The target is an HNH domain-containing protein from a termite gut metagenome, possibly just one domain of it.

Target sequence: MEEETHWVYNGKNTSRWTYSYAWIYYWEENTGLTAHRCSACGDVTGKLVGAHVYKAGILGRRTSRLDRNYYIVPLCYSCNNFNNDYKFKVTSIFVPVPSNN

Starting antibody Fv, with heavy (HC) and light (LC) chains each numbered sequentially: VH: EVQLQESGPSLVKPSQTLSLTCSVTGDSVTSNGWSWIRKFPGNKLEYMGYIAFNGQTFYHPSLKSRISITRDTSKNQYYLQLNSVTTEDTATYYCARSSLDYWGQGTSVTVSS VL: DIVLTQSPATLSVTPGDSVSLSCRASQSILDALHWYQQKSHESPRLLIKYADELQSGIPSRFSGSGSGTDFTLSINSVETEDFGMYFCQQSYNWPKTFGGGTKLEIK

Computed backbone of the complex, before any changes:
């Protein structure tokens, strides 16, 4: 799998899913890699979470009409805590959220 | 070992643009985030902004209209431009890795007529 | 913006005393709180990251504790080289912010 760069938004779910399921390990298991940096800012020294993001749409649309999936990517706290209306770039392997969760 | 060094003018006139350079050794400006921090008289610190490994920038909301952070990967340097300075921009300016684990030595900038 | 309030503003002690410095956040920041020391004419130096992770090369007399909104930096048996400014800094939200500092000075 290769890294891709996409404009994204943080997911709207405010549950504490990062505590009940360690999504960073889900990302590592699905990629075979160790998360080593924030996929938005590049911080290599910070704690990383498996953040839920979705791809931004084009032409003023919030969501992509071609890809409505949620993805897991490694982010630091501050990038994971951007307001849900804040669009930012992520460079990562985009791991789809499991359909049965 | 990561080392950072600031360079630029120590005196800038009001309404001009403050331009500073940070030279980075021991790490690449494209494999991490790189920030500018300033310390005002009276020991107040402000995280001004940073440039991420993928080239996107994050700016303090109070500076967003005046600040620009850029980089030159061939020189392994990154830059601060702060437009339309006033005496309130007088501070010691630091470059740092965005996680603030490595800092430059700081450069004192006075904005005065 | 997340406001970090440090207290006391100044702490006067004799070498050998043990001290605690406080940092309070205006909202929960989990453990995303970091401590820096800055001596006169020097750059800040990272002492502790993520509330309690002591950095390599920092003396073990320094320790950190807390989570959520209340954080403490402790110095067990202050040495003459420890006098200076101490800042807390949060990395939970953008913009990242600093506390106002505590000056540790000789009595």
């Amino acid at each position: 799998m290769e890294e891709e760069t996409h404009w994204v938004y943080n997911g709207k779910n405010t549950s504490r899913w990062t505590y009940s399921y360690a999504w960073i390990y889900y990302w590592e298991e699905n990629t075979g890699l160790t998360a080593h940096r924030c996929s938005a800012c590049g911080d290599v020294t910070g704690k990383l979470v498996g953040a839920h993001v979705y791809k931004a749409g084009i032409l003023g649309r919030r969501t992509s009409r071609l890809d409505r999936n949620y993805y897991i990517v490694p982010l630091c706290y501050s990038c994971n805590n951007f307001n849900n209306d804040y669009k930012f770039k992520v460079t990562s392997i985009f791991v789809p959220v499991p359909s049965n969760n | 070992e990561v080392q950072l060094q600031e360079s630029g003018p120590s005196l800038v006139k009001p309404s001009q643009t403050l331009s500073l350079t940070c030279s980075v050794t021991g790490d690449s400006v494209t494999s991490n985030g790189w920030s500018w921090i300033r310390k005002f008289p009276g020991n107040k610190l402000e995280y001004m902004g940073y440039i991420a490994f993928n080239g996107q920038t994050f700016y303090h909301p109070s500076l967003k209209s005046r600040i620009s952070i850029t980089r030159d990967t061939s020189k392994n340097q990154y830059y601060l431009q702060l437009n339309s300075v006033t005496t309130e921009d007088t501070a010691t300016y630091y470059c740092a890795r965005s996680s603030l684990d490595y800092w430059g030595q700081g450069t004192s900038v006075t904005v005065s007529s | 913006d997340i406001v970090l309030t440090q207290s006391p503003a100044t702490l006067s002690v004799t070498p050998g005393d043990s001290v605690s410095l406080s940092c309070r956040a205006s909202q929960s920041i989990l453990d995303a709180l970091h401590w820096y020391q800055q001596k006169s004419h020097e750059s800040p130096r990272l002492l502790i990251k993520y509330a309690d992770e002591l950095q390599s090369g920092i003396p073990s007399r320094f320790s950190g504790s807390g989570s959520g909104t209340d954080f403490t930096l402790s110095i067990n048996s202050v040495e003459t080289e420890d006098f200076g400014m101490y800042f807390c800094q949060q990395s939970y939200n953008w913009p990242k912010t600093f506390g106002g500092g505590t000056k540790l000075e000789i009595k």

The structures and the effects of every replacement are computed predictions, not measurements.

Problem: Is predicted binding enhanced by HC serine 31 to isoleucine with HC alanine 52 to proline?

Solution: No, it is greatly diminished. In the starting design, our reference, HC Ser31 grazes target Gly42 and Val44, while HC Ala52 rests against target Cys41. The candidate has no reliable pose. Proline may distort its loop, but either replacement could be responsible.

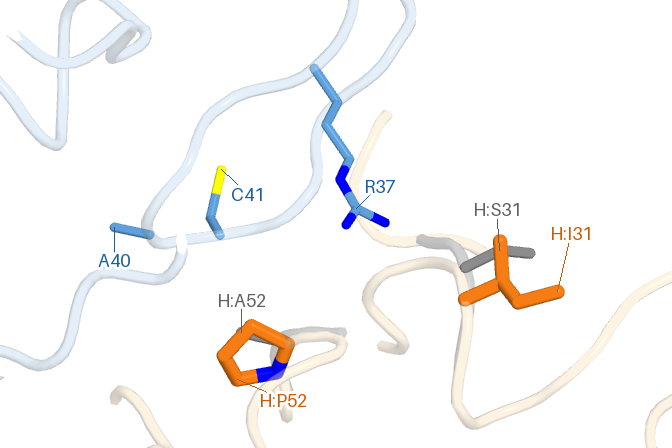
HC serine 31 to isoleucine and alanine 52 to proline near target Arg37, Ala40 and Cys41, with old side chains gray, new ones orange and target residues blue. Throughout, dashed lines are the polar contacts of just the one model drawn; a bond that most other predictions lack is treated as absent in the text.

Problem: Would LC serine 91 to phenylalanine with LC lysine 96 to glutamine loosen the modelled grip?

Solution: Yes, severely. Both original residues brush target Ser78, and LC Ser91 also brushes target Tyr77. Phenylalanine might crowd this spot, though without a trustworthy pose the cause is uncertain.

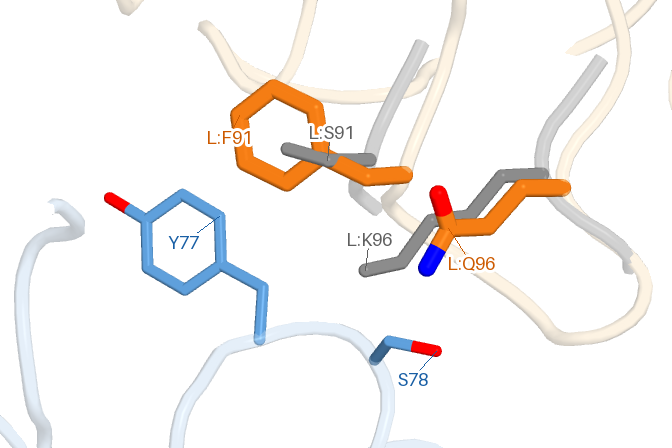
LC serine 91 to phenylalanine and lysine 96 to glutamine, with target Tyr77 and Ser78.

Problem: Characterise the predicted effect of HC alanine 52 to serine.

Solution: Neutral: binding is essentially unaltered. Serine keeps the packing on target Cys41 and adds a hydrogen bond to the target Ala40 backbone. That bond may only repay the cost of taking a hydroxyl out of water. The reference stands.

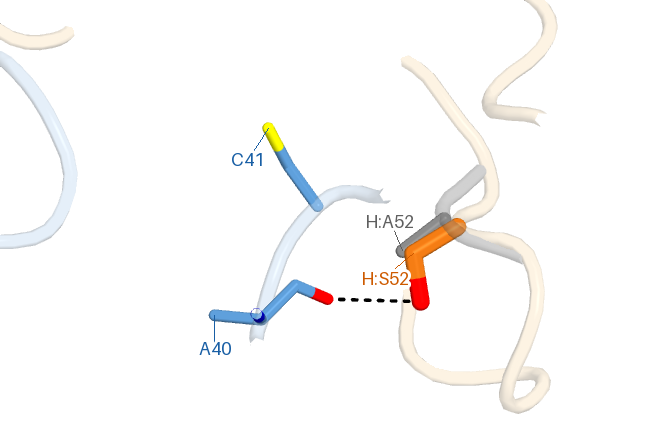
HC alanine 52 to serine, with target Ala40 and Cys41.

Problem: Is predicted binding lost with HC phenylalanine 53 to lysine and LC asparagine 93 to glutamine?

Solution: Yes, it declines steeply, and no dependable pose emerges. HC Phe53 lies across target Arg37, Ser39 through Gly42, and Thr91, whereas LC Asn93 only skims target Ser78 and Asn81. Losing the broad ring is the likelier cause, though it is not isolated here.

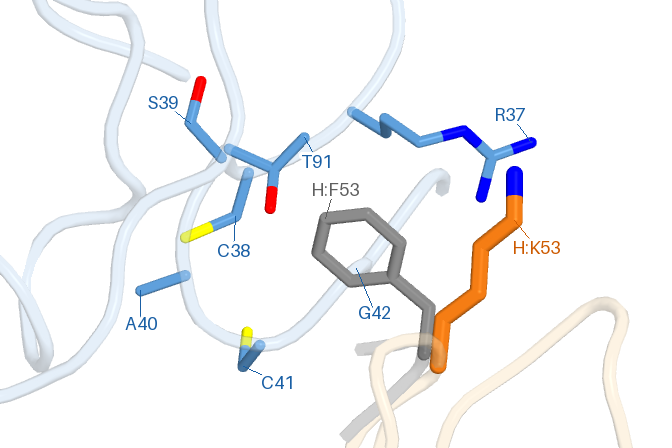
HC phenylalanine 53 to lysine, with target Arg37 through Gly42 and Thr91.

Problem: Any predicted benefit from HC alanine 52 to serine with LC lysine 96 to tyrosine?

Solution: Yes, a clear one. HC Ser52 again bonds to the target Ala40 backbone. LC Tyr96 packs against and hydrogen-bonds to target Ser78, which lysine hardly reached. Since the serine alone is neutral, tyrosine probably supplies the gain. Both enter the reference.

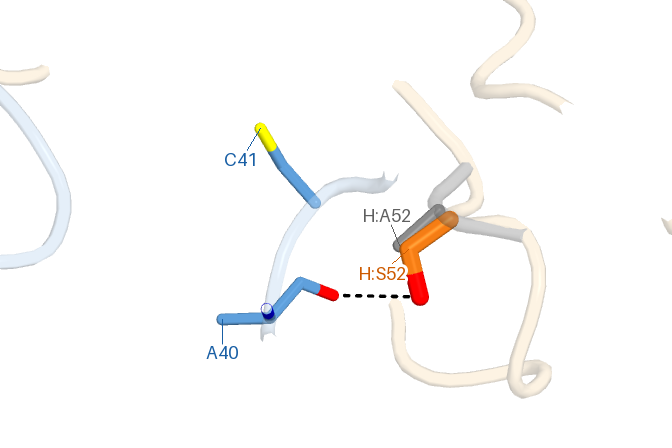
HC alanine 52 to serine, with target Ala40 and Cys41.

Problem: Is modelled binding enhanced by HC tyrosine 50 to glutamate with HC phenylalanine 53 to tyrosine?

Solution: No, it is sharply diminished, with no credible pose. Both original rings contact target Cys41. Glutamate puts a charge there, and tyrosine adds a hydroxyl to a closely packed ring, so either might disrupt the fit.

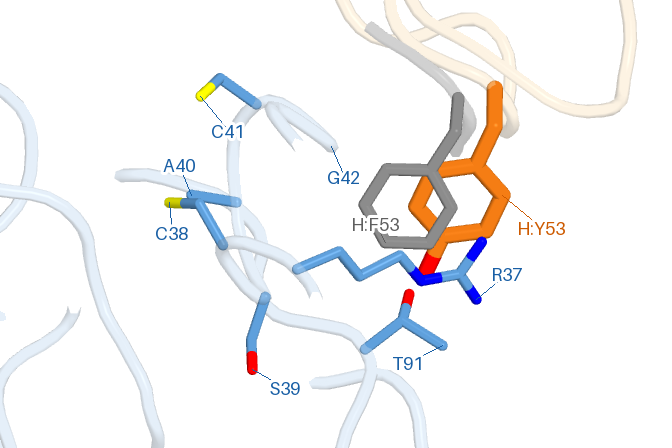
HC phenylalanine 53 to tyrosine, laid onto the reference pose, with target Arg37 through Gly42 and Thr91.

Problem: Would HC phenylalanine 53 to aspartate loosen the predicted grip?

Solution: Yes, greatly. The binder adopts a different pose, where HC Asp53 touches target His36 and forms a salt bridge with target Arg37. One charge pair apparently cannot substitute for the ring's broad packing. The reference keeps phenylalanine.

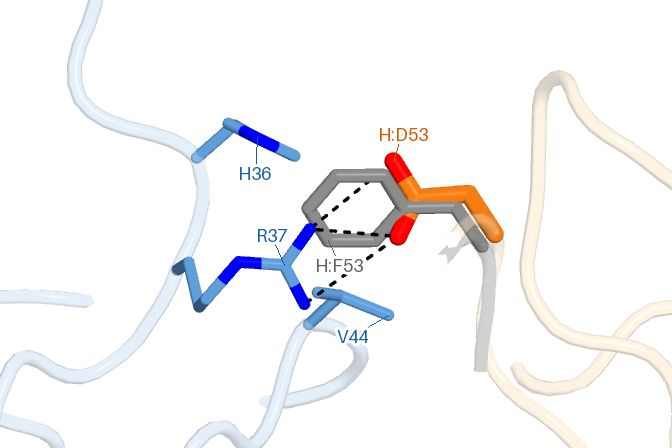
HC phenylalanine 53 to aspartate, the old binder laid onto the new pose, with target His36, Arg37 and Val44.

Problem: Characterise the predicted effect of HC serine 31 to tyrosine with LC alanine 32 to serine.

Solution: Strongly unfavourable. HC Tyr31, like serine, only grazes target Arg37, while LC Ser32 gives up alanine's packing on target Tyr77. Hydrogen bonds from LC Asp31 to target Tyr77 and LC Lys49 to the target Thr45 backbone also vanish. Alanine may suit that aromatic neighbour better, but neither replacement is tested alone.

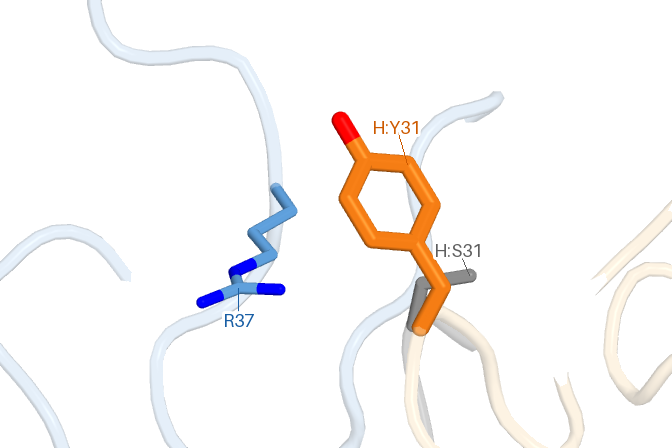
HC serine 31 to tyrosine, with target Arg37.

Problem: Is modelled binding lost with LC tryptophan 94 to asparagine?

Solution: No, it is gained. The reference's tryptophan scarcely meets target Ser78 and Phe82, whereas asparagine packs against Phe82. HC Ser31 and Ser52 gain hydrogen bonds to target Arg37 and Cys41, although HC Phe53 loses some packing. The smaller residue may let the binder settle more comfortably. This candidate becomes the reference.

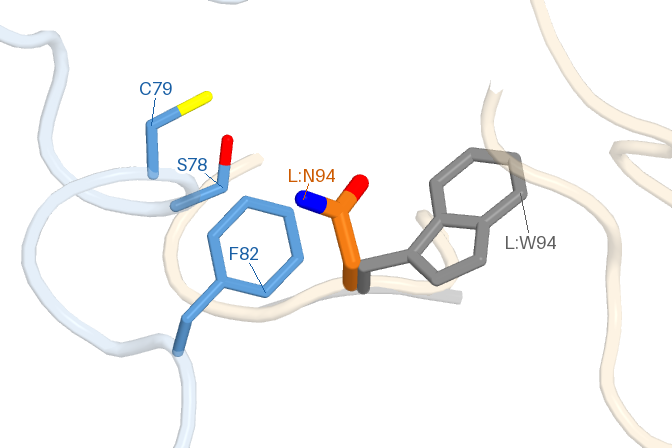
LC tryptophan 94 to asparagine, with target Ser78, Cys79 and Phe82.

Problem: Any predicted benefit from HC serine 31 to asparagine with LC tyrosine 50 to arginine?

Solution: None; the pair is a liability. HC Asn31 retains the backbone bond to target Arg37. LC Arg50 shifts toward target Thr45, abandoning tyrosine's contacts with target Lys47 and Tyr77, and LC Glu53 loses its salt bridge to that lysine. Placing two positive charges close together may be the trouble.

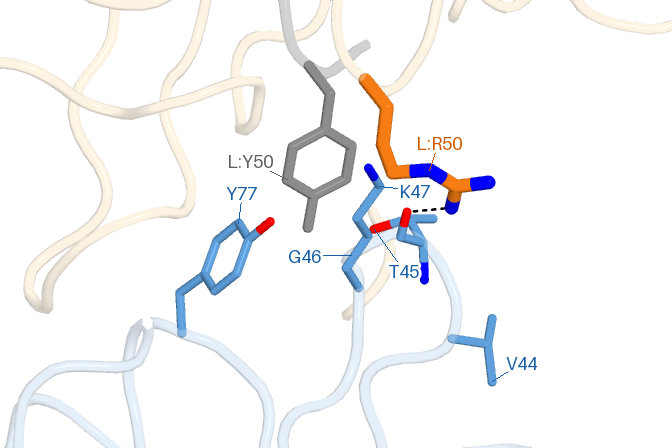
LC tyrosine 50 to arginine, with target Val44 through Lys47 and Tyr77.

Problem: Is predicted binding enhanced by HC asparagine 54 to glutamine?

Solution: No, it is essentially unaltered. The longer amide still hydrogen-bonds to target Lys89 and Thr91 and also reaches the target Ser39 backbone. HC Ser52 meanwhile loses its bonds to target Ala40 and Cys41, so gains and losses seem to cancel. The reference keeps asparagine.

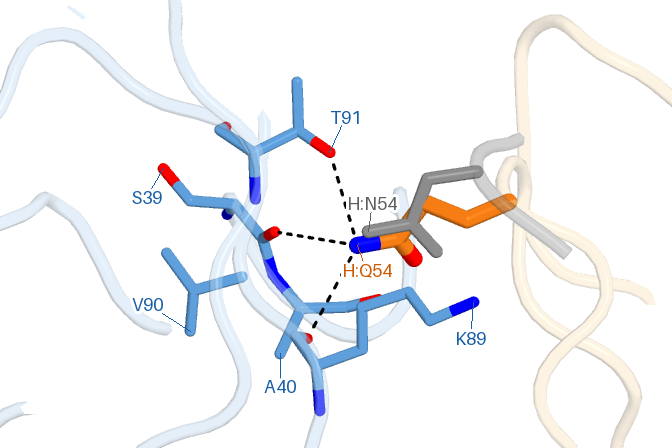
HC asparagine 54 to glutamine, with target Ser39, Ala40 and Lys89 through Thr91.

Problem: Would HC asparagine 32 to alanine with HC serine 98 to arginine loosen the modelled grip?

Solution: No, it would tighten. HC Arg98 packs along target Cys41 and Asp43, which serine only brushed, and hydrogen-bonds to target Ser78. HC Ala32 withdraws from target Val44, and HC Arg97 takes up that contact. HC Gly33 gains a backbone bond with target Gly42. Arginine's reach and alanine's compactness could both help, and both join the reference.

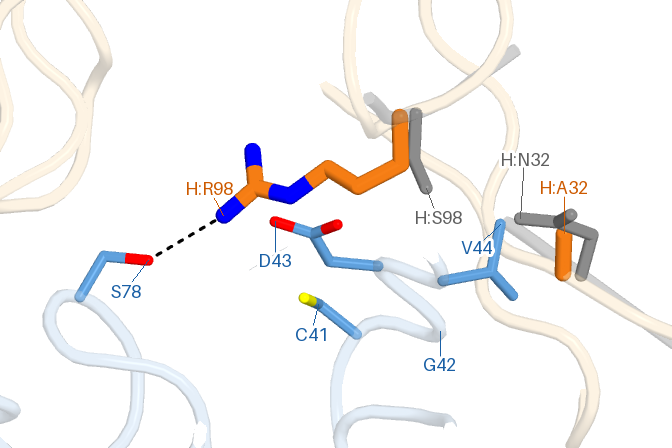
HC asparagine 32 to alanine and serine 98 to arginine, with target Cys41 through Val44 and Ser78.

Problem: Characterise the predicted effect of HC glycine 33 to tyrosine with HC aspartate 101 to threonine.

Solution: Very unfavourable. HC Tyr33 packs on target Cys41 and Asp43, but the backbone bond with target Gly42 disappears, as does HC Arg98's packing on Asp43. HC Thr101 loses aspartate's faint touch on target Thr45. The ring may be competing with the arginine for space.

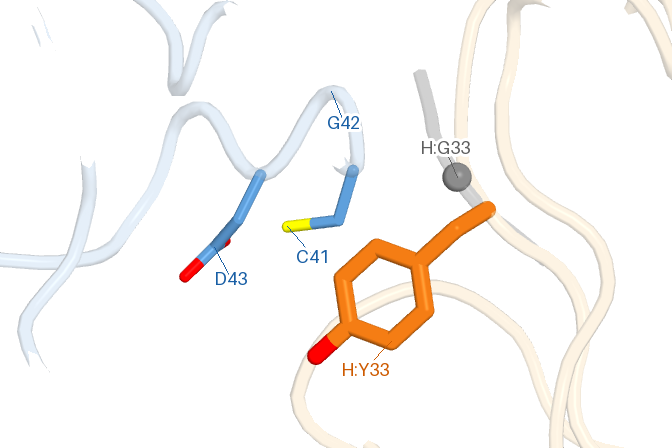
HC glycine 33 to tyrosine, with target Cys41, Gly42 and Asp43.

Problem: Is predicted binding lost with HC tyrosine 50 to arginine and HC serine 52 to aspartate?

Solution: Yes, it drops heavily. HC Arg50 fails to reproduce tyrosine's packing on target Cys41. HC Asp52 still touches that cysteine but loses serine's bonds to the target Ala40 and Cys41 backbone. A charged carboxylate cannot donate hydrogen bonds as a hydroxyl can, which may contribute.

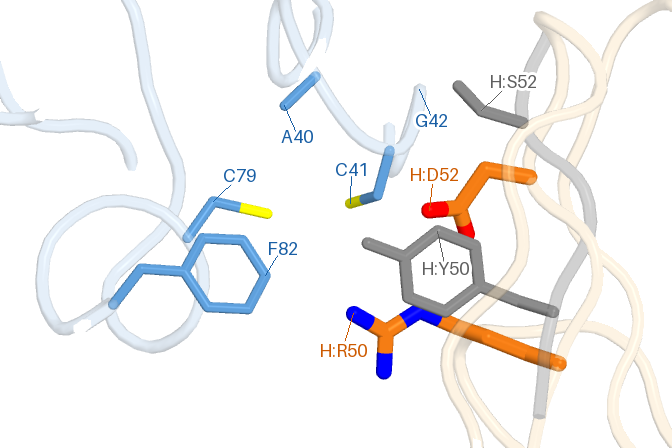
HC tyrosine 50 to arginine and serine 52 to aspartate, with target Ala40 through Gly42, Cys79 and Phe82.

Problem: Any modelled benefit from HC alanine 32 to glutamine with HC asparagine 54 to tyrosine?

Solution: None; binding suffers. HC Gln32 packs on target Val44, and HC Tyr54 spreads over target Lys89 through Thr91. However, asparagine's hydrogen bond to target Thr91 goes, along with HC Ser52's hydrogen bonds and HC Arg97's contact with target Val44. The added bulk seems to displace useful neighbours.

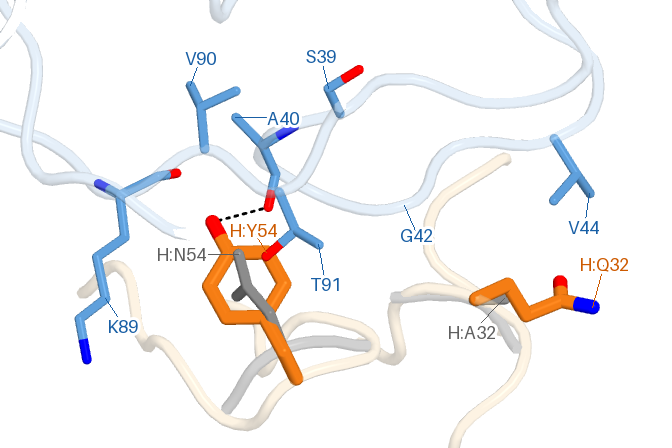
HC alanine 32 to glutamine and asparagine 54 to tyrosine, with target Ala40, Val44 and Lys89 through Thr91.

Problem: Is predicted binding enhanced by LC aspartate 31 to isoleucine?

Solution: No, it is about the same. A salt bridge to target Lys47 and a hydrogen bond to target Tyr77 give way to packing against the lysine. Nonpolar contact apparently compensates for these polar links. The reference retains aspartate.

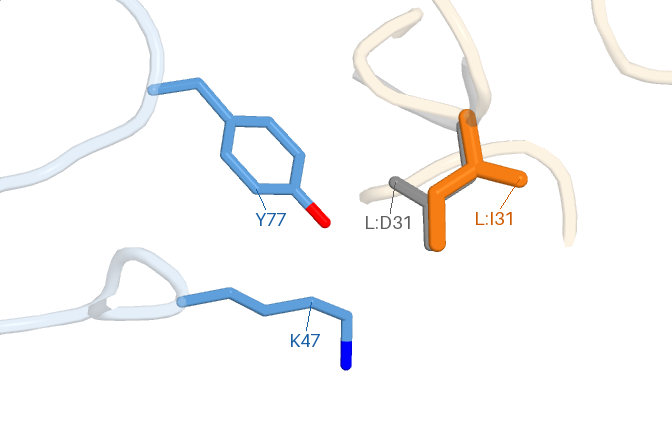
LC aspartate 31 to isoleucine, with target Lys47 and Tyr77.

Problem: Would HC arginine 98 to leucine with LC aspartate 31 to threonine loosen the predicted grip?

Solution: Yes, it would loosen. HC Leu98 still packs on target Cys41 and Asp43 but cannot hydrogen-bond to target Ser78. LC Thr31 hardly reaches target Lys47 or Tyr77, offering neither aspartate's bonds nor isoleucine's packing. Either loss could matter, and the reference stands.

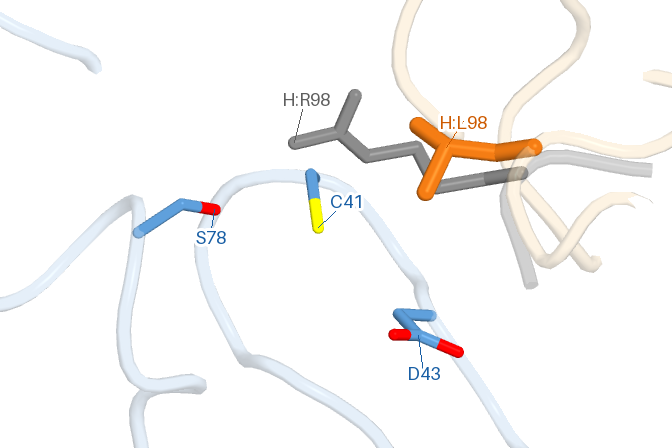
HC arginine 98 to leucine, with target Cys41, Asp43 and Ser78.

The best design is the twelfth candidate, carrying HC Ala32, Ser52 and Arg98 with LC Asn94 and Tyr96. It is predicted to bind far better than the start, with a confidently modelled interface.

Final sequence: VH: EVQLQESGPSLVKPSQTLSLTCSVTGDSVTSAGWSWIRKFPGNKLEYMGYISFNGQTFYHPSLKSRISITRDTSKNQYYLQLNSVTTEDTATYYCARRSLDYWGQGTSVTVSS VL: DIVLTQSPATLSVTPGDSVSLSCRASQSILDALHWYQQKSHESPRLLIKYADELQSGIPSRFSGSGSGTDFTLSINSVETEDFGMYFCQQSYNNPYTFGGGTKLEIK

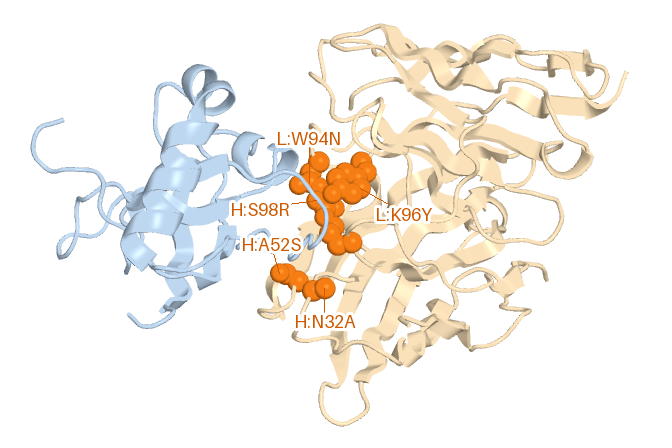
The final complex, target pale blue and binder pale orange, with side chains that differ from the start as orange spheres.

The predictions favour a close fit around the target loop from Arg37 to Lys47. This means aromatic packing from HC Phe53 and Tyr50, small residues at HC 32, 33 and 52, and a long hydrogen-bond donor at HC 98 to reach target Ser78. An amide at HC 54 suits target Lys89 and Thr91.

On the light chain, they favour LC Tyr50, Ala32 and Tyr92 against target Tyr77, and compact LC Asn94 beside target Phe82. LC Tyr96 appears helpful, although its contact with target Ser78 is not evident in the final model. LC 31 can meet target Lys47 with either aspartate or isoleucine.

They argue against replacing HC Phe53 and, less certainly because those replacements come in pairs, against charges at HC 50, HC 52 or LC 50 and bulky residues at HC 31, HC 33 or LC 91.